The target was an SRPBCC family protein from the Acinetobacter calcoaceticus/baumannii complex.

Target sequence: MVTIEHAFLIPAEIDKVFKYLANPGNDASWQLSCKHSELLDTTPRVGSKYELNLSFASRELAFKGEITHLVPNELYAFQVLEGPFYYKGTYRFKQHPEGTWIEWLFEAEPGGFFGVFPNALLKKMVLAQFKKDLANLQALAQKGGTYEAVSTQTQEIEEPSVEVKNHCRR

Starting minibinder sequence: LKEKIKELAKSPSKDFEKKEREFFSLIAEDDDLTLDEMNEHIRAMDKHGGKVDEAFFKEQVKKYLEFKENR

Predicted starting complex, target first:
């Protein structure tokens, strides 16, 4: 069992952060290691299936998973159904004066998939990759978090579709 | 930590699988080790097929020490 925890701030409103992050279909748009992501549902909900193609530890990994928990602005959790090894993840969201505070928990059972590499090295690699992906997510939030682009248009639906389209077109 | 790696490499033990495991455990404590450097070690192990001989172990140690010298 490999267990990793990391807490961080996203400089954007919790409604926007949750809507974007709690949709595994968006993973390829912010996770640098994710080559393809797709929600196999019209909208995210408990039991929604998803597919991910990841590059990690010089390997190409394909996963199918499901959303296990989805509590608006509080909790998003998911687990593997099919793939080279089992994992589950949890994001807990909290309001913060400067944006959204997130507590991330990741748990994996790699078994013998990575051979002789110790779990301590695998933990370090997962966290390092996540921090790179996180830096990209924070940069995206800052671009969409300019005063006019993000904070004022909850009803107008002028949303940050451009960045999502860019990822989907690849 | 560099000194511990050098001592491990000089050890007379011929159990290179155990030495490789100890090597990875030691470098996992290196806070300066980058993701790219970690991936280089894993890629080399994948090409080697998971069995460890003396030549492979020495090459992994050499690569790590070169990473430390080039920072």
């Amino acid at each position: 069992m490999v267990t990793i925890e990391h807490a961080f701030l996203i400089p954007a409103e919790i409604d926007k952060v949750f809507k974007y992050l709690a949709n595994p279909g968006n993973d390829a748009s912010w996770q640098l290691s994710c080559k393809h992501s797709e929600l196999l549902d019209t909208t995210p909900r408990v039991g929604s299936k998803y597919e991910l193609n990841l590059s990690f530890a010089s390997r190409e990994l394909a996963f199918k998973g499901e959303i296990t928990h989805l509590v608006p602005n509080e909790l998003y959790a998911f687990q593997v159904l099919e793939g080279p090894f089992y994992y589950k993840g949890t994001y807990r969201f909290k309001q913060h004066p400067e944006g959204t505070w997130i507590e991330w928990l990741f748990e994996a059972e790699p078994g013998g998939f990575f051979g002789v590499f110790p779990n301590a090295l695998l933990k370090k690699m997962v966290l390092a990759q996540f921090k790179k992906d996180l830096a990209n997510l924070q940069a995206l939030a800052q671009k969409g978090g300019t005063y006019e682009a993000v904070s004022t248009q909850t009803q107008e639906i002028e949303e940050p579709s451009v960045e999502v389209k860019n990822h989907c077109r690849r | 930590l560099k000194e511990k790696i050098k001592e491990l490499a000089k050890s007379p033990s011929k159990d290179f699988e155990k030495k490789e495991r100890e090597f990875f455990s030691l470098i996992a404590e290196d806070d300066d080790l980058t993701l790219d450097e970690m991936n280089e070690h894993i890629r080399a192990m994948d090409k080697h097929g998971g069995k460890v001989d003396e030549a492979f172990f020495k090459e992994q140690v050499k690569k790590y020490l070169e990473f430390k010298e080039n920072r």

All structures and outcomes described here were computed by prediction, and none was measured in an experiment.

The first variant changed Met45 to Tyr in helix 3 of the binder and was predicted to improve binding. Both side chains packed against Val116 and Phe117 in a target loop, so the broader aromatic ring probably covered the same nonpolar patch more fully. This variant became the reference, the best design so far, on which further changes were made.

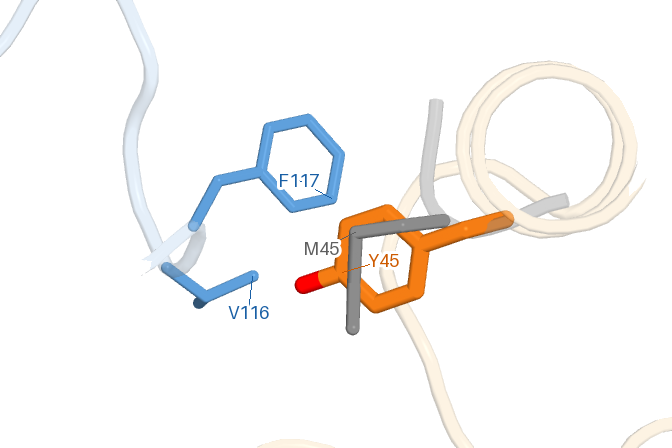
Met45 to Tyr beside target Val116 and Phe117, with the old side chain in gray, the new one in orange and target residues in blue. Only one of the repeated predictions is pictured each time, with dashes for its possible hydrogen bonds; the text counts only contacts that most of the models share.

Changing Phe56 to Leu in binder helix 4 was computed to be favorable. Neither residue made a steady contact with the target, so the contacts did not explain the gain. Leu56 was carried forward.

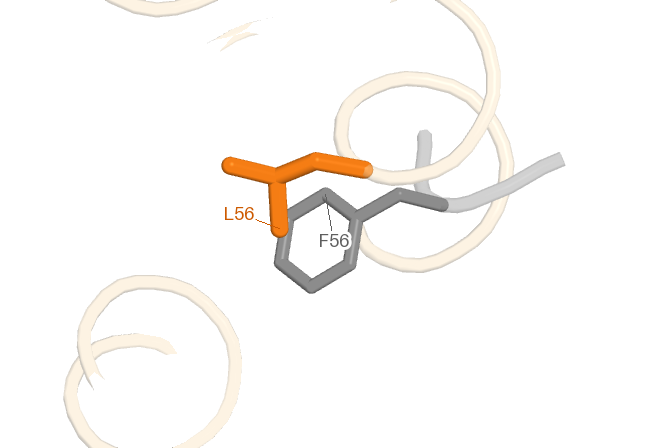
Phe56 to Leu, with no target residue near enough to be drawn.

The next variant combined Phe24 to Leu and Ser25 to Leu in helix 2 with Leu33 to Ile in a binder loop, and the modelled interface improved. Leu24 kept the contacts of Phe24 with target Val116, Phe117, Pro118 and Leu121. Leu25 packed against target Pro118, which serine had only grazed, and Ile33 came into marginal contact with target Lys124. Elsewhere, binder Ile27 and Val52 gained packing against target Leu121 and Val116, respectively. Target Lys124 lost a salt bridge to binder Asp31 but gained a backbone hydrogen bond with binder Asp30. Wider nonpolar coverage may have helped, although this comparison could not credit any single change. All three entered the reference.

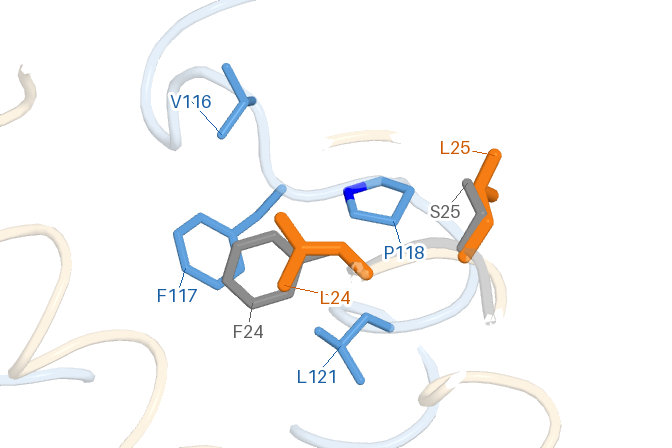
Phe24 to Leu and Ser25 to Leu near target Val116, Phe117, Pro118 and Leu121, with the old binder laid onto the new pose.

With Ala28 changed to Phe in helix 2, predicted affinity was much lower. Alanine had sat against Ala120 and Leu121 of the target helix and shared a backbone hydrogen bond with target Lys124. Phenylalanine kept these contacts and also packed against Lys124. Binder Leu35 and Arg43 gained packing on target Lys132 and Ser58, respectively, while binder Arg21 lost its packing on target Val116. The ring was probably too bulky for so close an approach and shifted the binder. Ala28 was retained.

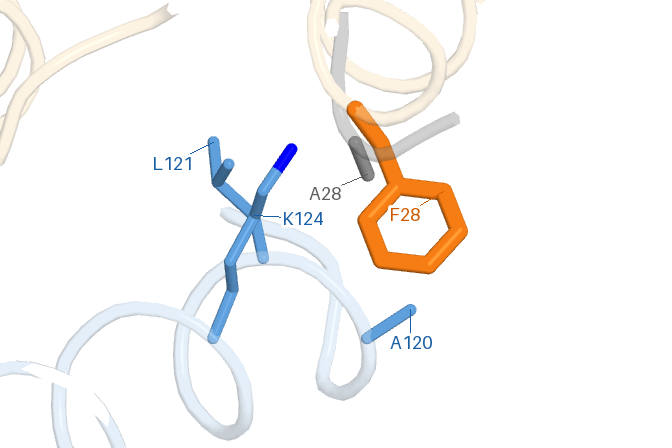
Ala28 to Phe beside target Ala120, Leu121 and Lys124.

Replacing Ile42 with Ala in helix 3 was predicted to improve binding. Isoleucine had contacted target Ala57, Phe117 and Met125, whereas alanine reached only Ala57 and Phe117. Binder Arg21 also stopped packing on target Val116. The lost contacts offered no direct explanation, but removing a branched side chain may have let the helix settle more comfortably. The reference now included Ala42.

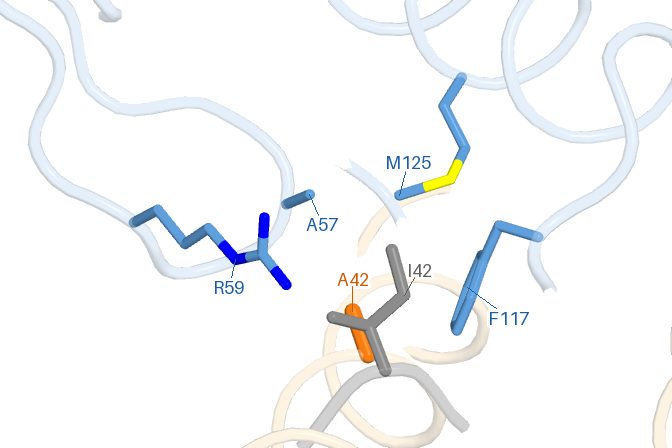
Ile42 to Ala among target Ala57, Arg59, Phe117 and Met125.

His41 to Val, also in helix 3, was computed to be unfavorable. Both residues only brushed target Phe117, and binder Asp36 gained a salt bridge with target Lys132, so the contacts did not account for the result. Valine's modest helix propensity was one possible cause. His41 was kept.

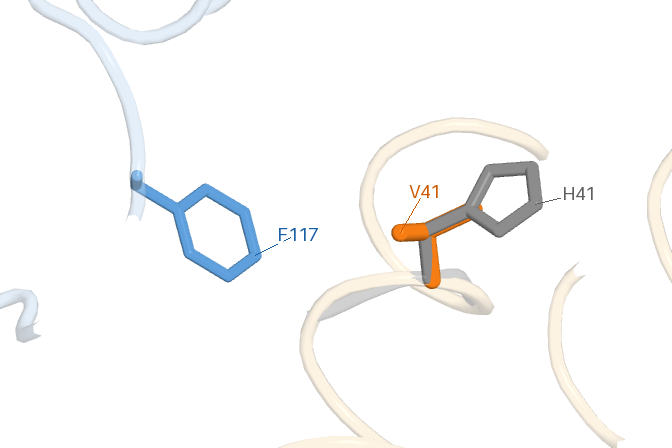
His41 to Val near target Phe117.

When Leu24 was changed to Arg in helix 2, the modelled interface deteriorated sharply. Arginine formed a hydrogen bond to the backbone of target Val116 and still packed on Val116, Phe117 and Pro118, but it lost target Leu121. Binder Tyr45 and Val52 also lost their packing on target Phe117 and Val116, respectively. The new hydrogen bond apparently could not offset placing a charge in a nonpolar cluster. Leu24 stayed.

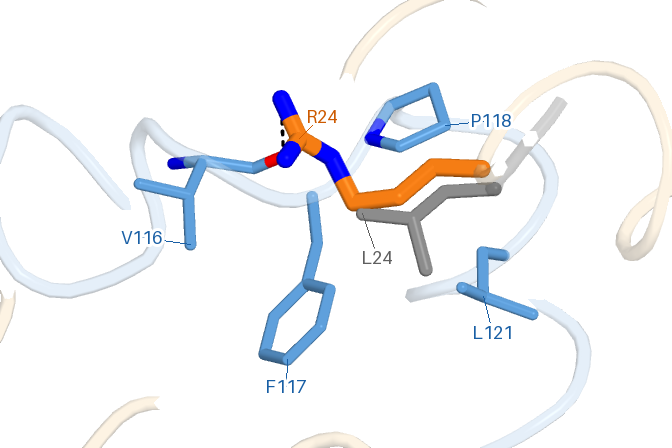
Leu24 to Arg beside target Val116, Phe117, Pro118 and Leu121.

Val52 to Trp, in a binder loop, was predicted to impair binding severely. Tryptophan packed on target Val116 as valine had, but binder Tyr45 lost its own contact with that residue. The large indole may have crowded the tyrosine away from their shared partner. The change was discarded.

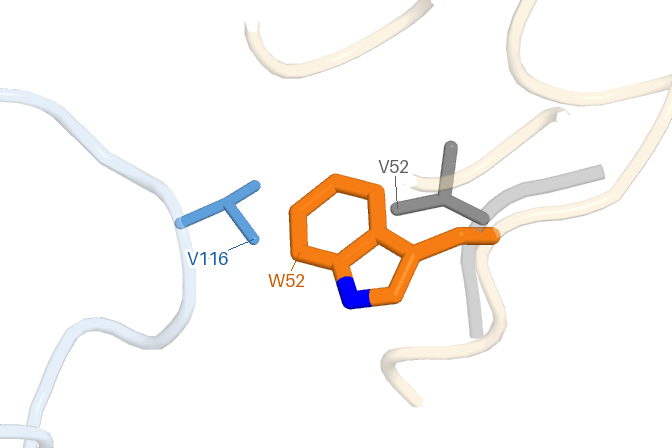
Val52 to Trp next to target Val116.

Predicted affinity was lower after Asp30 was changed to Trp in the loop following helix 2. The backbone hydrogen bond with target Lys124 persisted, and the indole gained no packing. The contacts left the result unexplained, although removing a negative charge near lysine, or exposing a large nonpolar group, could have contributed. Asp30 was retained.

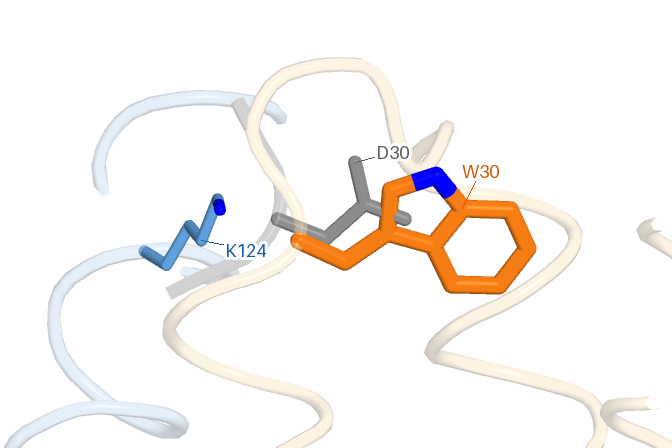
Asp30 to Trp near target Lys124.

Changing Met38 to Gln in helix 3 was computed to be highly unfavorable. Methionine had packed against Leu121, Lys124 and Met125 on the target helix, but the variant could not be placed reliably on the target. Glutamine is similar in length, which suggested that its polar amide was a poor match for this largely nonpolar site. The reference was unchanged.

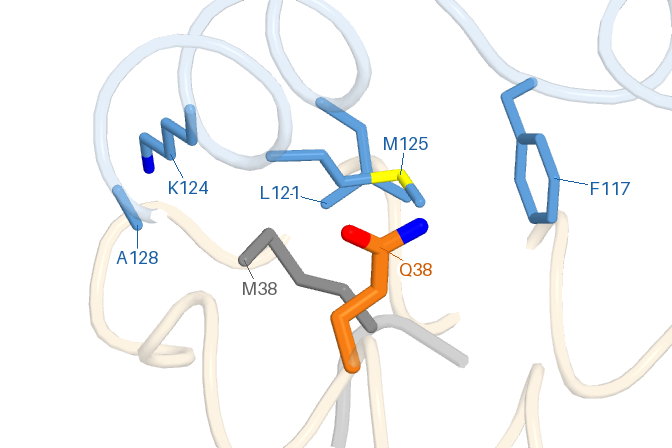
Met38 to Gln among target Phe117, Leu121, Lys124, Met125 and Ala128.

With Met38 changed to Trp, the modelled interface deteriorated greatly. Tryptophan contacted target Leu121 and Met125 but not Lys124, which formed a salt bridge with binder Asp31. Binder Ile27 also lost its packing on target Leu121. Nonpolar character alone thus seemed insufficient, with the site probably requiring methionine's slender, flexible shape as well. Met38 was kept.

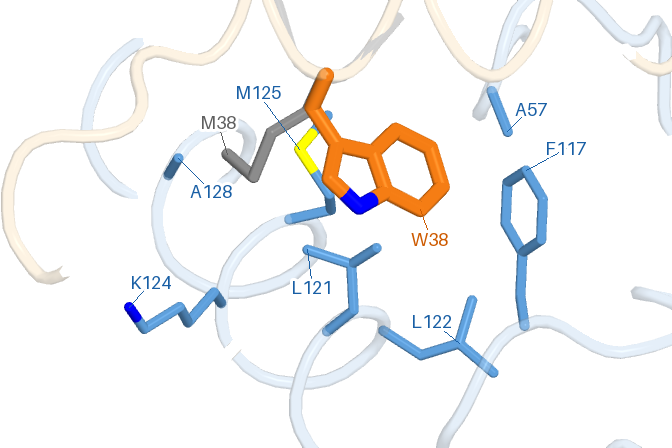
Met38 to Trp surrounded by target Ala57, Phe117, Leu121, Leu122, Lys124, Met125 and Ala128.

A variant combining Lys18 to Ala and Glu20 to Phe in helix 2 with Asp31 to Pro in the following loop left predicted affinity about the same. Position 18 had no steady target contact in either form, and position 31 remained at the fringe of target Lys124. Phe20 packed on target Val116, which glutamate had scarcely reached. Binder Tyr45 gained a hydrogen bond to the Val116 backbone and binder Asp46 packed on target Arg59, but binder Val52 lost contact with Val116. The effects may have been small or may have cancelled, and none of the changes was adopted.

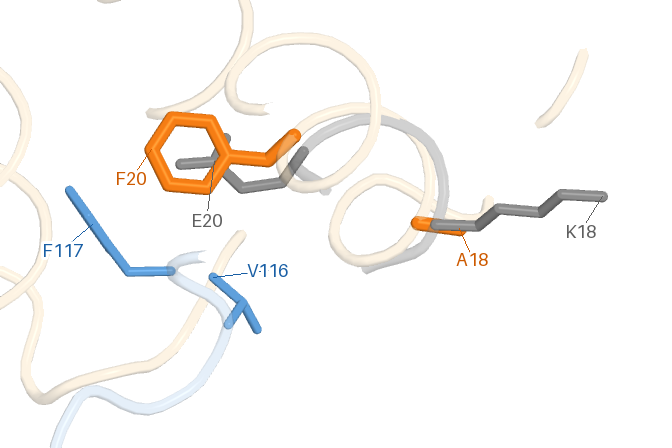
Glu20 to Phe and Lys18 to Ala, shown with target Val116 and Phe117.

Returning Leu24 to Phe was predicted to impair binding. The ring contacted the same target residues, Val116, Phe117, Pro118 and Leu121, and binder Tyr45 gained a hydrogen bond to the Val116 backbone. This variant isolated one of the three changes adopted together earlier and supported leucine in the current reference, which was kept. Taken with the arginine variant, it suggested that the site suited a nonpolar side chain of moderate size.

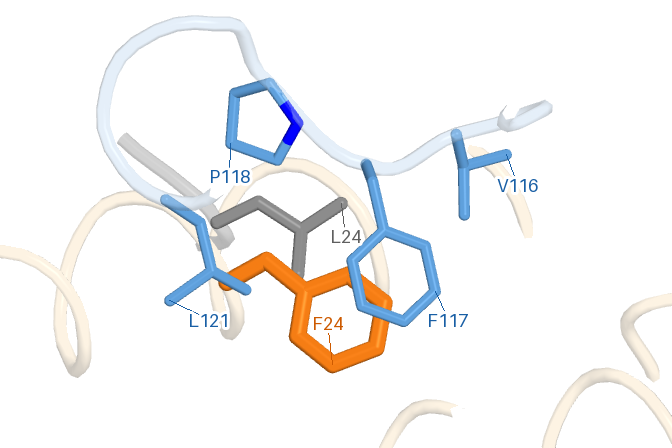
Leu24 to Phe against target Val116, Phe117, Pro118 and Leu121.

Arg21 to Trp and Ile27 to Gln in helix 2, together with Asn39 to Val in helix 3, gave a much lower predicted affinity. In the reference, Arg21 had hydrogen-bonded to the backbone of target Val116 and packed on target Pro118. Ile27 had packed on target Leu121, and Asn39 had shared a backbone hydrogen bond with target Ser58. The variant had no dependable modelled pose. Disturbing any of these interactions could have been responsible, and all three original residues were retained.

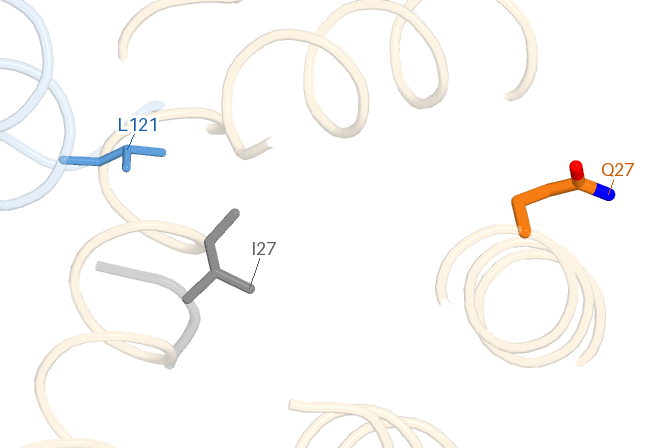
Ile27 to Gln near target Leu121, with the variant laid onto the earlier design's pose.

Met38 to Arg was predicted to impair binding profoundly. No trustworthy pose emerged to compare with methionine's packing on target Leu121, Lys124 and Met125. Arginine would presumably have brought a positive charge into a nonpolar site next to a lysine. As with glutamine and tryptophan, the result pointed to a need for both nonpolar character and a narrow shape. Met38 remained.

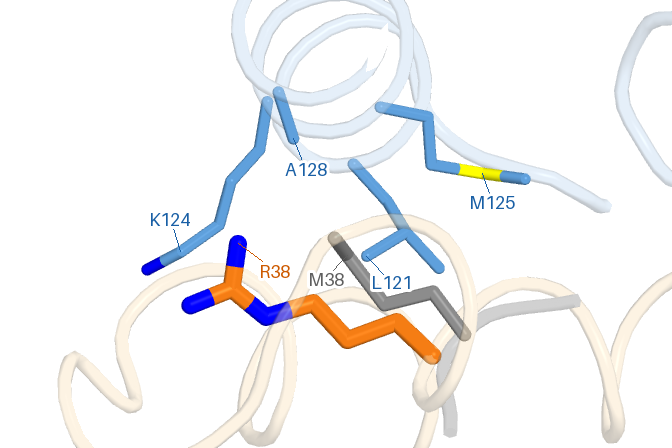
Met38 to Arg near target Leu121, Lys124, Met125 and Ala128, with the variant laid onto the earlier design's pose.

Asp31 to Glu, in the loop after helix 2, was computed to be essentially neutral. Both acidic residues made only glancing contact with target Lys124, so the extra methylene apparently added little. The reference was left as it stood.

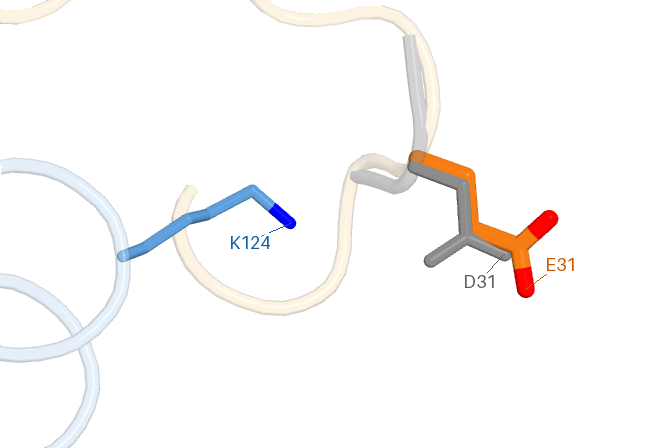
Asp31 to Glu near target Lys124.

The best design overall carried six changes: Phe24 to Leu, Ser25 to Leu, Leu33 to Ile, Ile42 to Ala, Met45 to Tyr and Phe56 to Leu. It was predicted to bind far better than the starting design, and its interface was modelled with confidence.

Final minibinder sequence: LKEKIKELAKSPSKDFEKKEREFLLLIAEDDDITLDEMNEHARAYDKHGGKVDEALFKEQVKKYLEFKENR

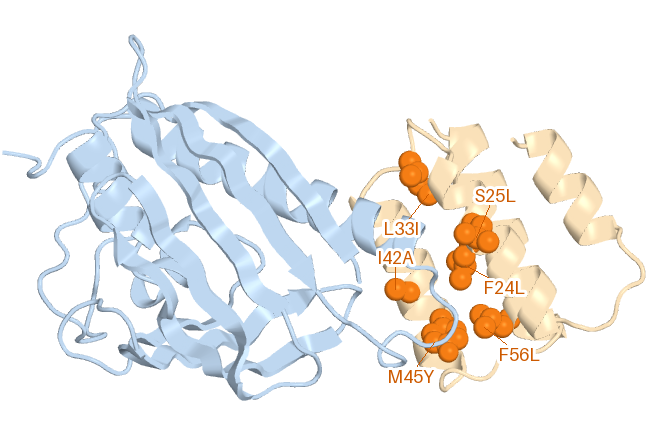
The whole final complex, with the target in pale blue, the binder in pale orange and side chains that differ from the start as orange spheres.

Overall, the predictions favored closely fitted nonpolar coverage of the target's Val116 to Pro118 loop and the adjoining helix around Leu121 and Met125. On the binder, this meant a medium aliphatic residue at Leu24, an aromatic ring at Tyr45, a slender nonpolar chain at Met38 and compact side chains at Ala28, Ala42 and Val52. Binder Leu25, Ile27 and Leu35 extended the packing, although their individual contributions were not isolated. The modelled polar contacts linked binder Arg21 to the target Val116 backbone, binder Ala28 and Asp30 to target Lys124, binder Asn39 to target Ser58, and binder Asp46 to target Arg59. The predictions also preferred binder Asp30 to tryptophan, His41 to valine and Leu56 to phenylalanine, for reasons the contacts did not reveal. They disfavored arginine at binder positions 24 and 38, glutamine at 38, and bulky aromatic rings at 24, 28, 38 and 52, even when such a change brought a new contact.